Refining a minibinder against Yersinia S-adenosylhomocysteine hydrolase

The starting design is a helical minibinder of 63 residues that lays its first helix across the target, with support from its third. The target is S-adenosylhomocysteine hydrolase from Yersinia, possibly a single domain of it. Every structure and outcome here is computed, by comparing predicted interfaces, and none is measured.

Target sequence: MLLKQKLLRSIANRKGIVVLRSELEHLGSKSQVSKALSELVKEGVLIRVSLGVYAKTRFNRFAGKRTVAAPFETVVEETFKKLNVKVTQGKALEDYNAGRTTQIPMQLQVRTPGRKISRNITVSGKNVKYEKTYG

Starting design: DEIDFWIFVSEHLPKNDRGFLKILRRVKREAKRKGLSHKEEMRRLEKAVMRMLRRRGIKVLAQ

Folding the sequences together gives this model.
Amino acid sequence: MLLKQKLLRSIANRKGIVVLRSELEHLGSKSQVSKALSELVKEGVLIRVSLGVYAKTRFNRFAGKRTVAAPFETVVEETFKKLNVKVTQGKALEDYNAGRTTQIPMQLQVRTPGRKISRNITVSGKNVKYEKTYG
Amino acid sequence: DEIDFWIFVSEHLPKNDRGFLKILRRVKREAKRKGLSHKEEMRRLEKAVMRMLRRRGIKVLAQ
Repeated sequence: MLLKQKLLRSIANRKGIVVLRSELEHLGSKSQVSKALSELVKEGVLIRVSLGVYAKTRFNRFAGKRTVAAPFETVVEETFKKLNVKVTQGKALEDYNAGRTTQIPMQLQVRTPGRKISRNITVSGKNVKYEKTYG
Repeated sequence: DEIDFWIFVSEHLPKNDRGFLKILRRVKREAKRKGLSHKEEMRRLEKAVMRMLRRRGIKVLAQ
């Protein structure tokens, strides 16, 4: 079975939308896995969210093509969970989720209590902003 | 389907897009006035937004 086929099978069997490269490194050499993941991104099967972090895609009938398979906020939440980074939602998202506003947050701010985080997380041109970062 | 619509909109529209907000307000008013179900309201919203995006030259519908 080709490495890409092994990767696709493993990714499909996993719950959630986000997959780390480190979760797949048992399937081949580090360089082989990295190359195969790059090819899957180029083909539109995955989207690279951050260094070593990928998200599943699926066909979106509105776009007429593959898009990330979950809302931006869900992708970010799963990413931080898998990276063991404790975060809390920012005010704009908190207000929307609580029904205090109907305005959809177009950018996501998170809080990282007691930890300085500057990791670049990007999905389709949206970036994570960090509230009250140490600097 | 509804989730896919919001994913698509978020990828193509800037923050606080005036055209989108006008459509959203118009569809919401019509739904209230006519007593439309959520499903009917979303169908109208989807149709109007997709029409606006096509007018702006954004490609929709691929196999």

Binder Asp4 forms a salt bridge with target Arg58, and binder Glu46 forms another with target Arg61. The binder's Phe5, Phe8 and Met50 gather around target Phe62, while its Ile3 and Ile7 rest on target Pro71 and Ala70, respectively. This design is the first lead, and each round mutates whichever design currently leads.

Round 1 puts threonine in place of Asp1, which only grazes target Arg61 and Phe62. The ranking is essentially unchanged, and Asp1 stays. Threonine brushes the same residues and target Arg58, so neither side chain seems to contribute much.

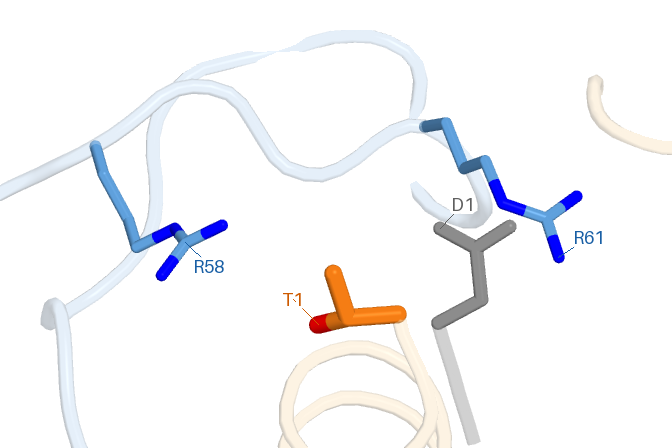
Threonine (orange) in place of Asp1 (gray), with target Arg58 and Arg61 in blue. Throughout, dashed lines are the polar contacts of just the one model drawn; some don't hold up in repeat predictions, and the text doesn't count them.

Round 2 tries serine in place of Ala62, a loop residue with no lasting target contact. There is no clear predicted gain or loss, and alanine stays. Serine finds no steady partner either, which probably explains the indifference.

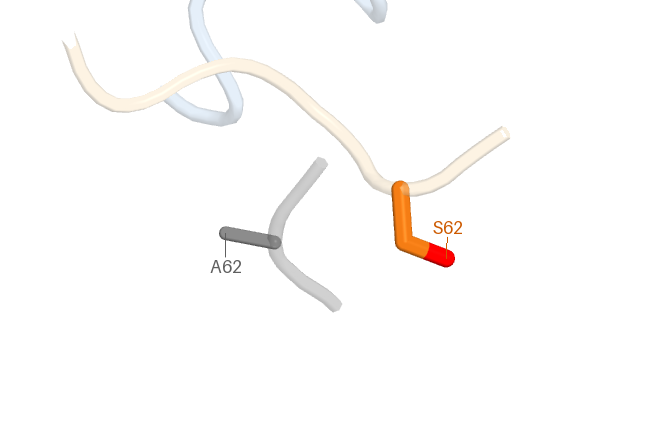
Serine in place of Ala62, with the old binder overlaid on the new pose and no target residue near enough to show.

Round 3 places leucine in place of Ile3, which lies in the first helix against target Pro71. The variant ranks better and becomes the current lead. Leucine rests on target Arg58, and the binder shifts: its Ile7 reaches target Ala69, and its Ser10 and Leu61 gain backbone hydrogen bonds to target Lys126 and Phe62, respectively. Leucine is the same size as isoleucine but branches farther from the backbone, so the benefit may come from a shape that lets the whole binder settle differently.

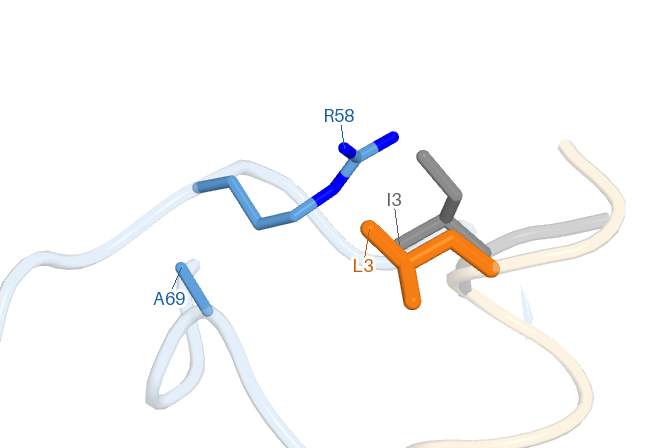
Leucine in place of Ile3 near target Arg58 and Ala69, with the old binder overlaid on the new pose.

Round 4 tests glutamate in place of Phe8, whose ring lies against target Phe62 and Ala63. The result is a predicted loss, and Phe8 stays. The variant cannot be placed reliably on the target, so its contacts are unknown. Trading a nonpolar ring for a charge plausibly spoils the hydrophobic contact.

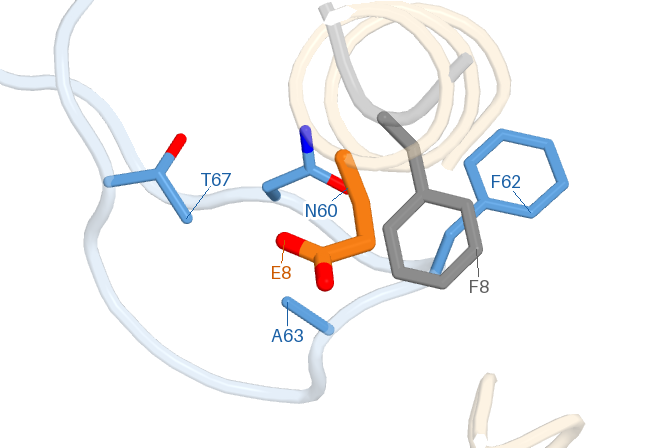
Glutamate in place of Phe8, overlaid on the earlier pose beside target Asn60, Phe62, Ala63 and Thr67.

Round 5 puts aspartate in place of Glu46, the third-helix residue that pairs with target Arg61 and leans on target Phe62. The mutation is computed to be unfavorable and is dropped. Aspartate keeps the charge but is one carbon shorter and hardly meets either residue, which suggests that reach matters here.

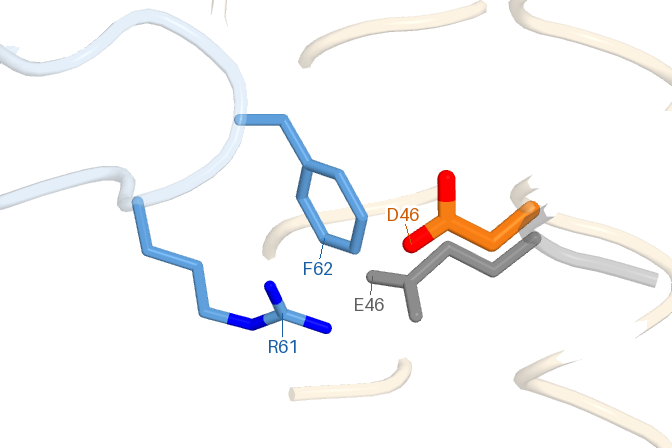
Aspartate in place of Glu46, with target Arg61 and Phe62.

Round 6 tries methionine in place of Ile7, which covers target Ala69, Ala70 and Pro71. This variant is less likely to bind, by the model, and is set aside. Methionine contacts target Val68, Ala69 and Ala70, the binder moves, and its Ala62 loses contact with target Phe62. A long, flexible side chain may fit this nonpolar patch less well than a compact, branched one.

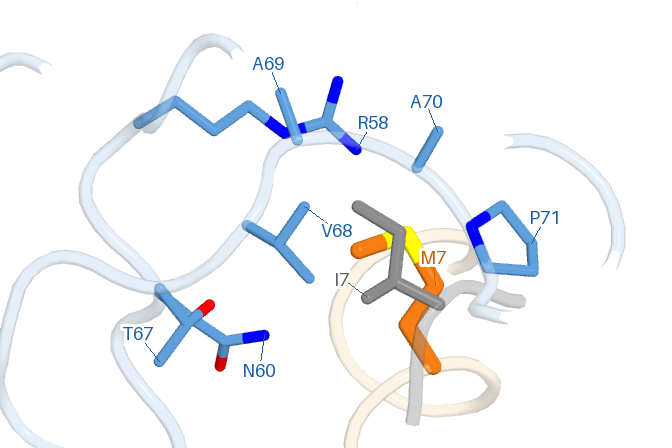
Methionine in place of Ile7, with target Arg58, Asn60 and Thr67 through Pro71.

Round 7 introduces asparagine in place of Ser10. The serine touches target Pro71, hydrogen bonds to the backbone of target Phe72 and makes a backbone hydrogen bond with target Lys126. The variant ranks worse, so serine stays. Asparagine holds on to Lys126 but gives up the other two contacts, and binder Ile7 leaves target Ala69. Binder Leu24 gains a contact with target Gln103, apparently too little to make up for the small hydroxyl's close fit.

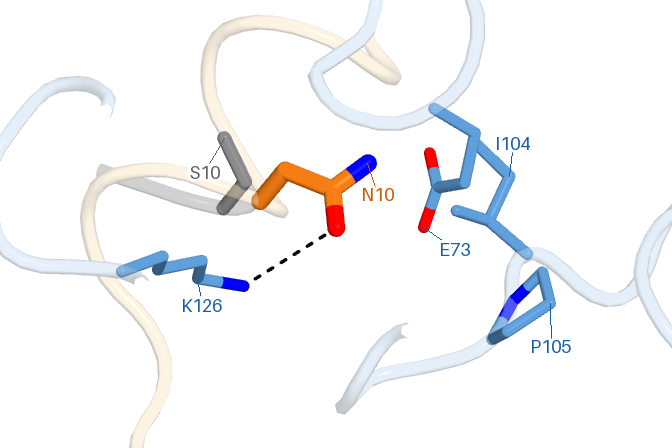
Asparagine in place of Ser10 near target Glu73, Ile104, Pro105 and Lys126, with the old binder overlaid on the new pose.

Round 8 puts histidine in place of Asp4. Besides its salt bridge to target Arg58, this aspartate makes backbone hydrogen bonds with target Asn60 and Arg61 and touches target Phe62. A large predicted loss follows, and the mutation is discarded. No dependable pose emerges, but a bulky, mostly neutral ring is unlikely to reproduce the network around a small carboxylate.

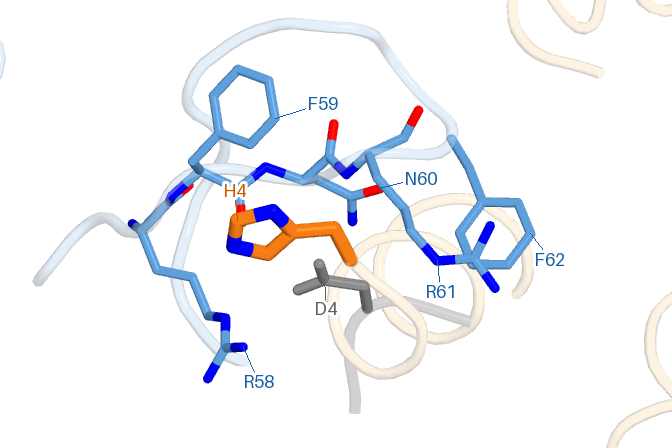
Histidine in place of Asp4, overlaid on the earlier pose beside target Arg58 through Phe62.

Round 9 tests aspartate in place of Phe8, again removing the ring from target Phe62 and Ala63. The design ranks worse and is not kept. The binder shifts so that Asp8 forms salt bridges with target Arg58 and Arg61 and takes over the contacts with target Asn60 and Phe62 that binder Asp4 loses. New salt bridges can thus accompany a poorer design, here probably because they come at the cost of both the aromatic contact and an existing network.

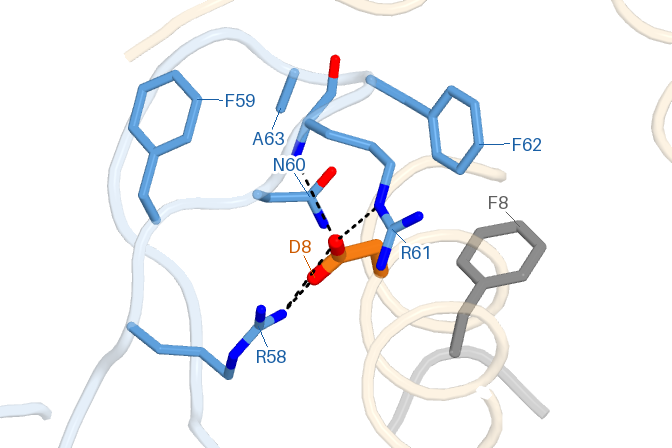
Aspartate in place of Phe8, with target Arg58 through Ala63.

Round 10 combines leucine in place of Ile7, on the target's Ala69 to Pro71 patch, with arginine in place of Glu46, the partner of target Arg61. The pair ranks level with the current lead, and neither is adopted. Leucine covers the same three residues. Arginine brings a like charge near Arg61 yet still reaches target Phe62. Taken with the aspartate result, this hints that reach matters more than charge at position 46, although the two mutations could be offsetting each other.

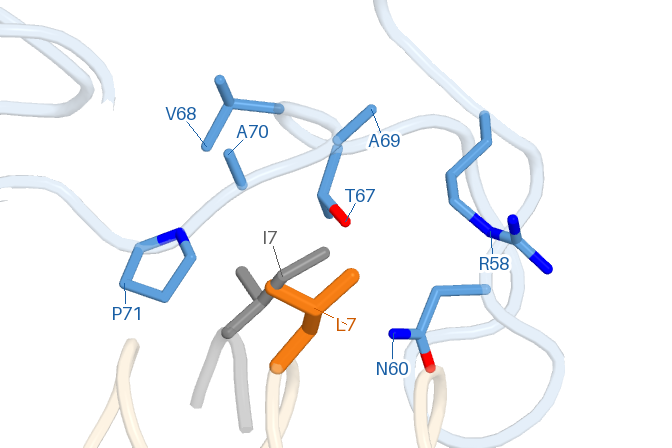
Leucine in place of Ile7, with target Arg58, Asn60 and Thr67 through Pro71.

Round 11 changes two loops, with proline in place of Lys15 and methionine in place of Leu61. In the current lead, Lys15 has no steady target contact, while Leu61 touches target Ala63 and pairs its backbone with that of target Phe62. Together the mutations bring a predicted gain, and both are carried forward. Methionine keeps those contacts and adds target Gly64, while proline makes no lasting contact. Wider packing or a stiffer loop could be responsible, and this round cannot separate them.

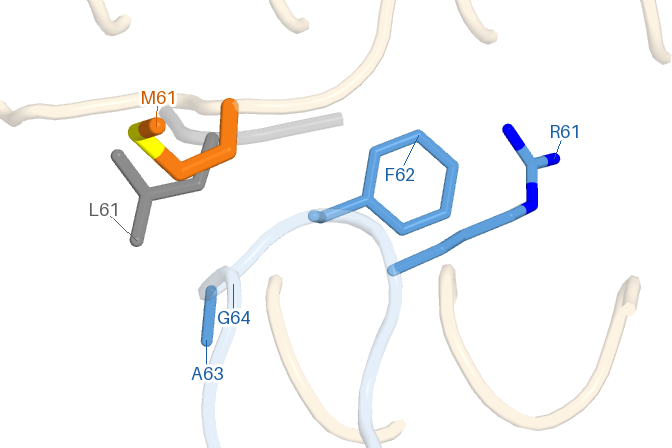
Methionine in place of Leu61 near target Arg61 through Gly64, with the old binder overlaid on the new pose.

Round 12 pairs tyrosine in place of Leu3 with isoleucine in place of Ala62. Leu3 now only skims target Arg58, Ala69 and Pro71, whereas Ala62 lies against target Arg61 and Phe62 and shares a backbone hydrogen bond with Arg61. The variant is far less likely to bind, by the model, and is dropped. Tyrosine rests on Pro71, isoleucine scarcely reaches Arg61, and binder Asp4 also loses its hold on Arg61. Added bulk at either position may unseat the binder from this target loop.

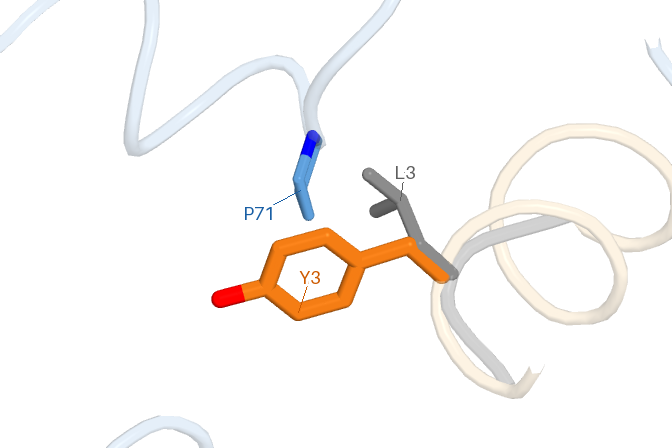
Tyrosine in place of Leu3 near target Pro71, with the old binder overlaid on the new pose.

Round 13 tries tyrosine in place of Asp1, still in only glancing contact with target Arg61 and Phe62. It is computed to be unfavorable, and aspartate remains. The ring does settle on Phe62, but binder Asp4 loses target Arg61 and binder Ile7 loses target Ala69. Since threonine is tolerated here, bulk is a likelier cause than the missing charge.

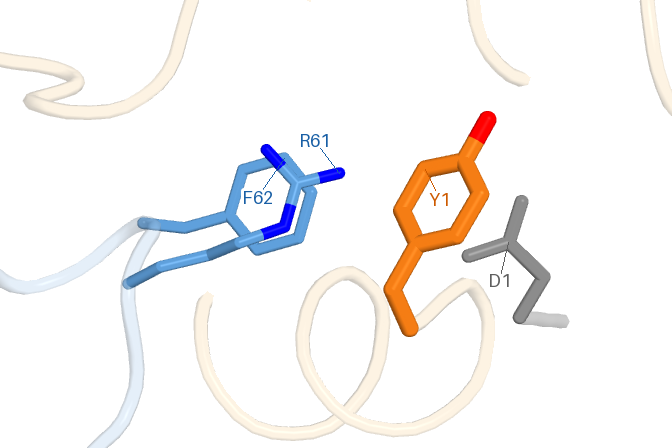
Tyrosine in place of Asp1 near target Arg61 and Phe62, with the old binder overlaid on the new pose.

Round 14 puts asparagine in place of Asp4, which engages target Arg58, Asn60, Arg61 and Phe62. The outcome is a predicted loss, so Asp4 stays. Asparagine occupies much the same site and bonds to the backbone of target Phe59, but the salt bridge to Arg58 becomes an ordinary hydrogen bond and the Arg61 contacts disappear. Because the two side chains are so alike in shape, the charge itself appears to matter.

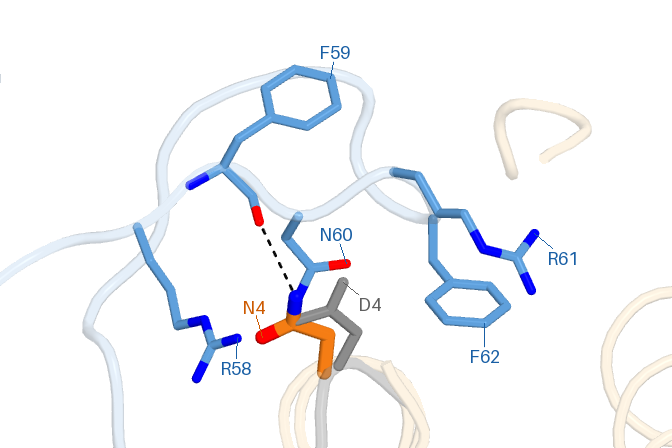
Asparagine in place of Asp4, with target Arg58 through Phe62.

Round 15 tests serine in place of Ile7, over target Ala69, Ala70 and Pro71. The design ranks far worse and is set aside. Serine merely brushes target Asn60, the binder shifts, and its Asp4 loses target Arg61. Although binder Leu3 moves onto Ala70, a small polar residue at position 7 probably leaves too much of the nonpolar patch uncovered.

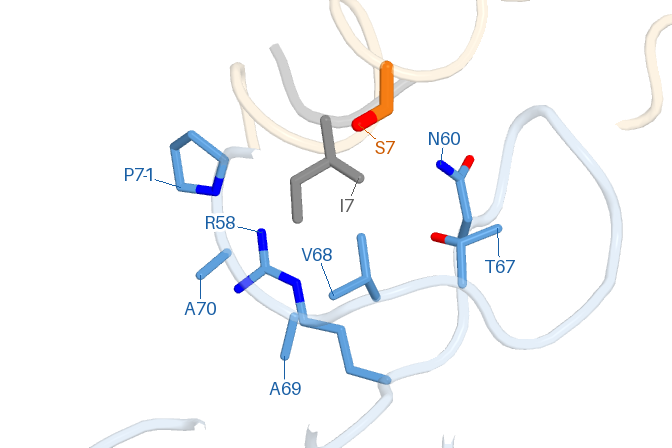
Serine in place of Ile7, with target Arg58, Asn60 and Thr67 through Pro71.

Round 16 combines glutamine in place of Asp4, the partner of target Arg58, with tyrosine in place of Ala62, which lies against target Arg61 and Phe62. The pair is computed to be strongly unfavorable, and both are discarded. The pose is too uncertain to interpret. Earlier rounds make the loss of Asp4 a likely contributor, but the tyrosine's share is unknown.

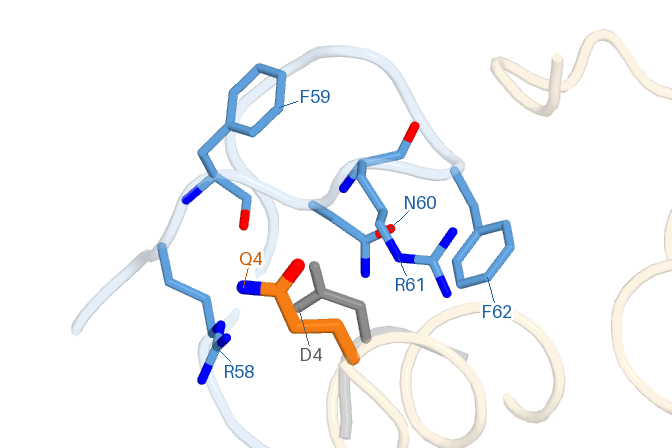
Glutamine in place of Asp4, overlaid on the earlier pose beside target Arg58 through Phe62.

Round 17 puts methionine in place of Glu11, a first-helix residue resting on target Ser124. The predicted gain is large, and the variant becomes the current lead. Methionine lies against target Thr67. The glutamate had no salt bridge, so an uncharged side chain may be easier to bury and may suit threonine's methyl group. This one exchange of contacts does not fully explain the size of the effect.

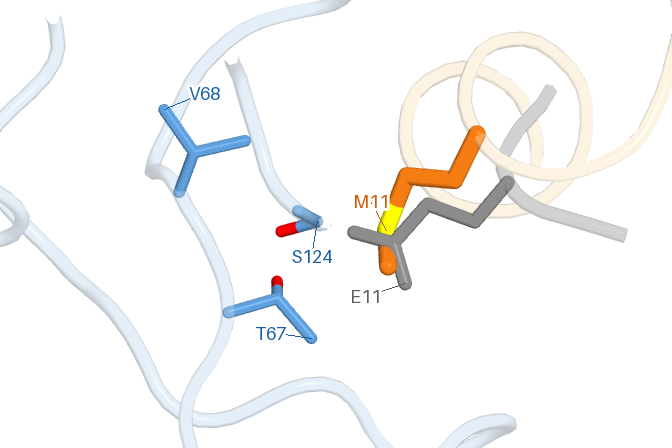
Methionine in place of Glu11, with target Thr67, Val68 and Ser124.

Round 18 tries valine in place of Ala62, which touches target Arg61 and Phe62. The ranking hardly moves, and alanine stays. Valine keeps only the Phe62 contact, suggesting that this position tolerates a modest increase in size without profiting from it.

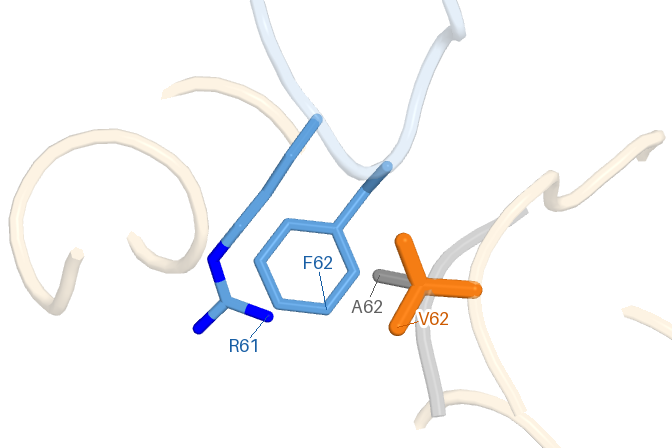
Valine in place of Ala62, with target Arg61 and Phe62.

The best design is the lead from round 17, which ranks far better than the start and has a confidently predicted interface. It carries leucine in place of Ile3, methionine in place of Glu11, proline in place of Lys15 and methionine in place of Leu61.

Final design: DELDFWIFVSMHLPPNDRGFLKILRRVKREAKRKGLSHKEEMRRLEKAVMRMLRRRGIKVMAQ

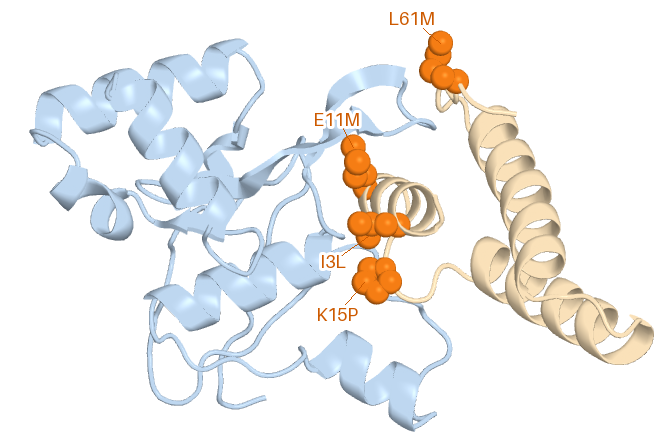
The final complex, with the target in pale blue, the binder in pale orange and the side chains that differ from the start as orange spheres.

Against this target, the predictions favor an interface carried mainly by the binder's first helix. They favor aspartate at position 4 to meet target Arg58 and the neighboring backbone, a branched hydrophobic residue at 7 over target Ala69 to Pro71, and phenylalanine at 8 against target Phe62 and Ala63. Leucine is preferred at 3, the small hydroxyl of serine at 10, and methionine over glutamate at 11. Support appears to come from a side chain at 46 long enough to reach target Phe62 and from backbone pairing at 61, where methionine is favored in combination with proline at 15.

The predictions argue against removing the charge at binder position 4, placing an acid at 8, shortening 46, or using serine or methionine at 7. Tyrosine at 1 is disfavored, and bulky residues at 3 and 62 are suspect, though tested only in pairs. A new contact is generally a poor trade when it loosens those that binder Asp4 and Ile7 already make.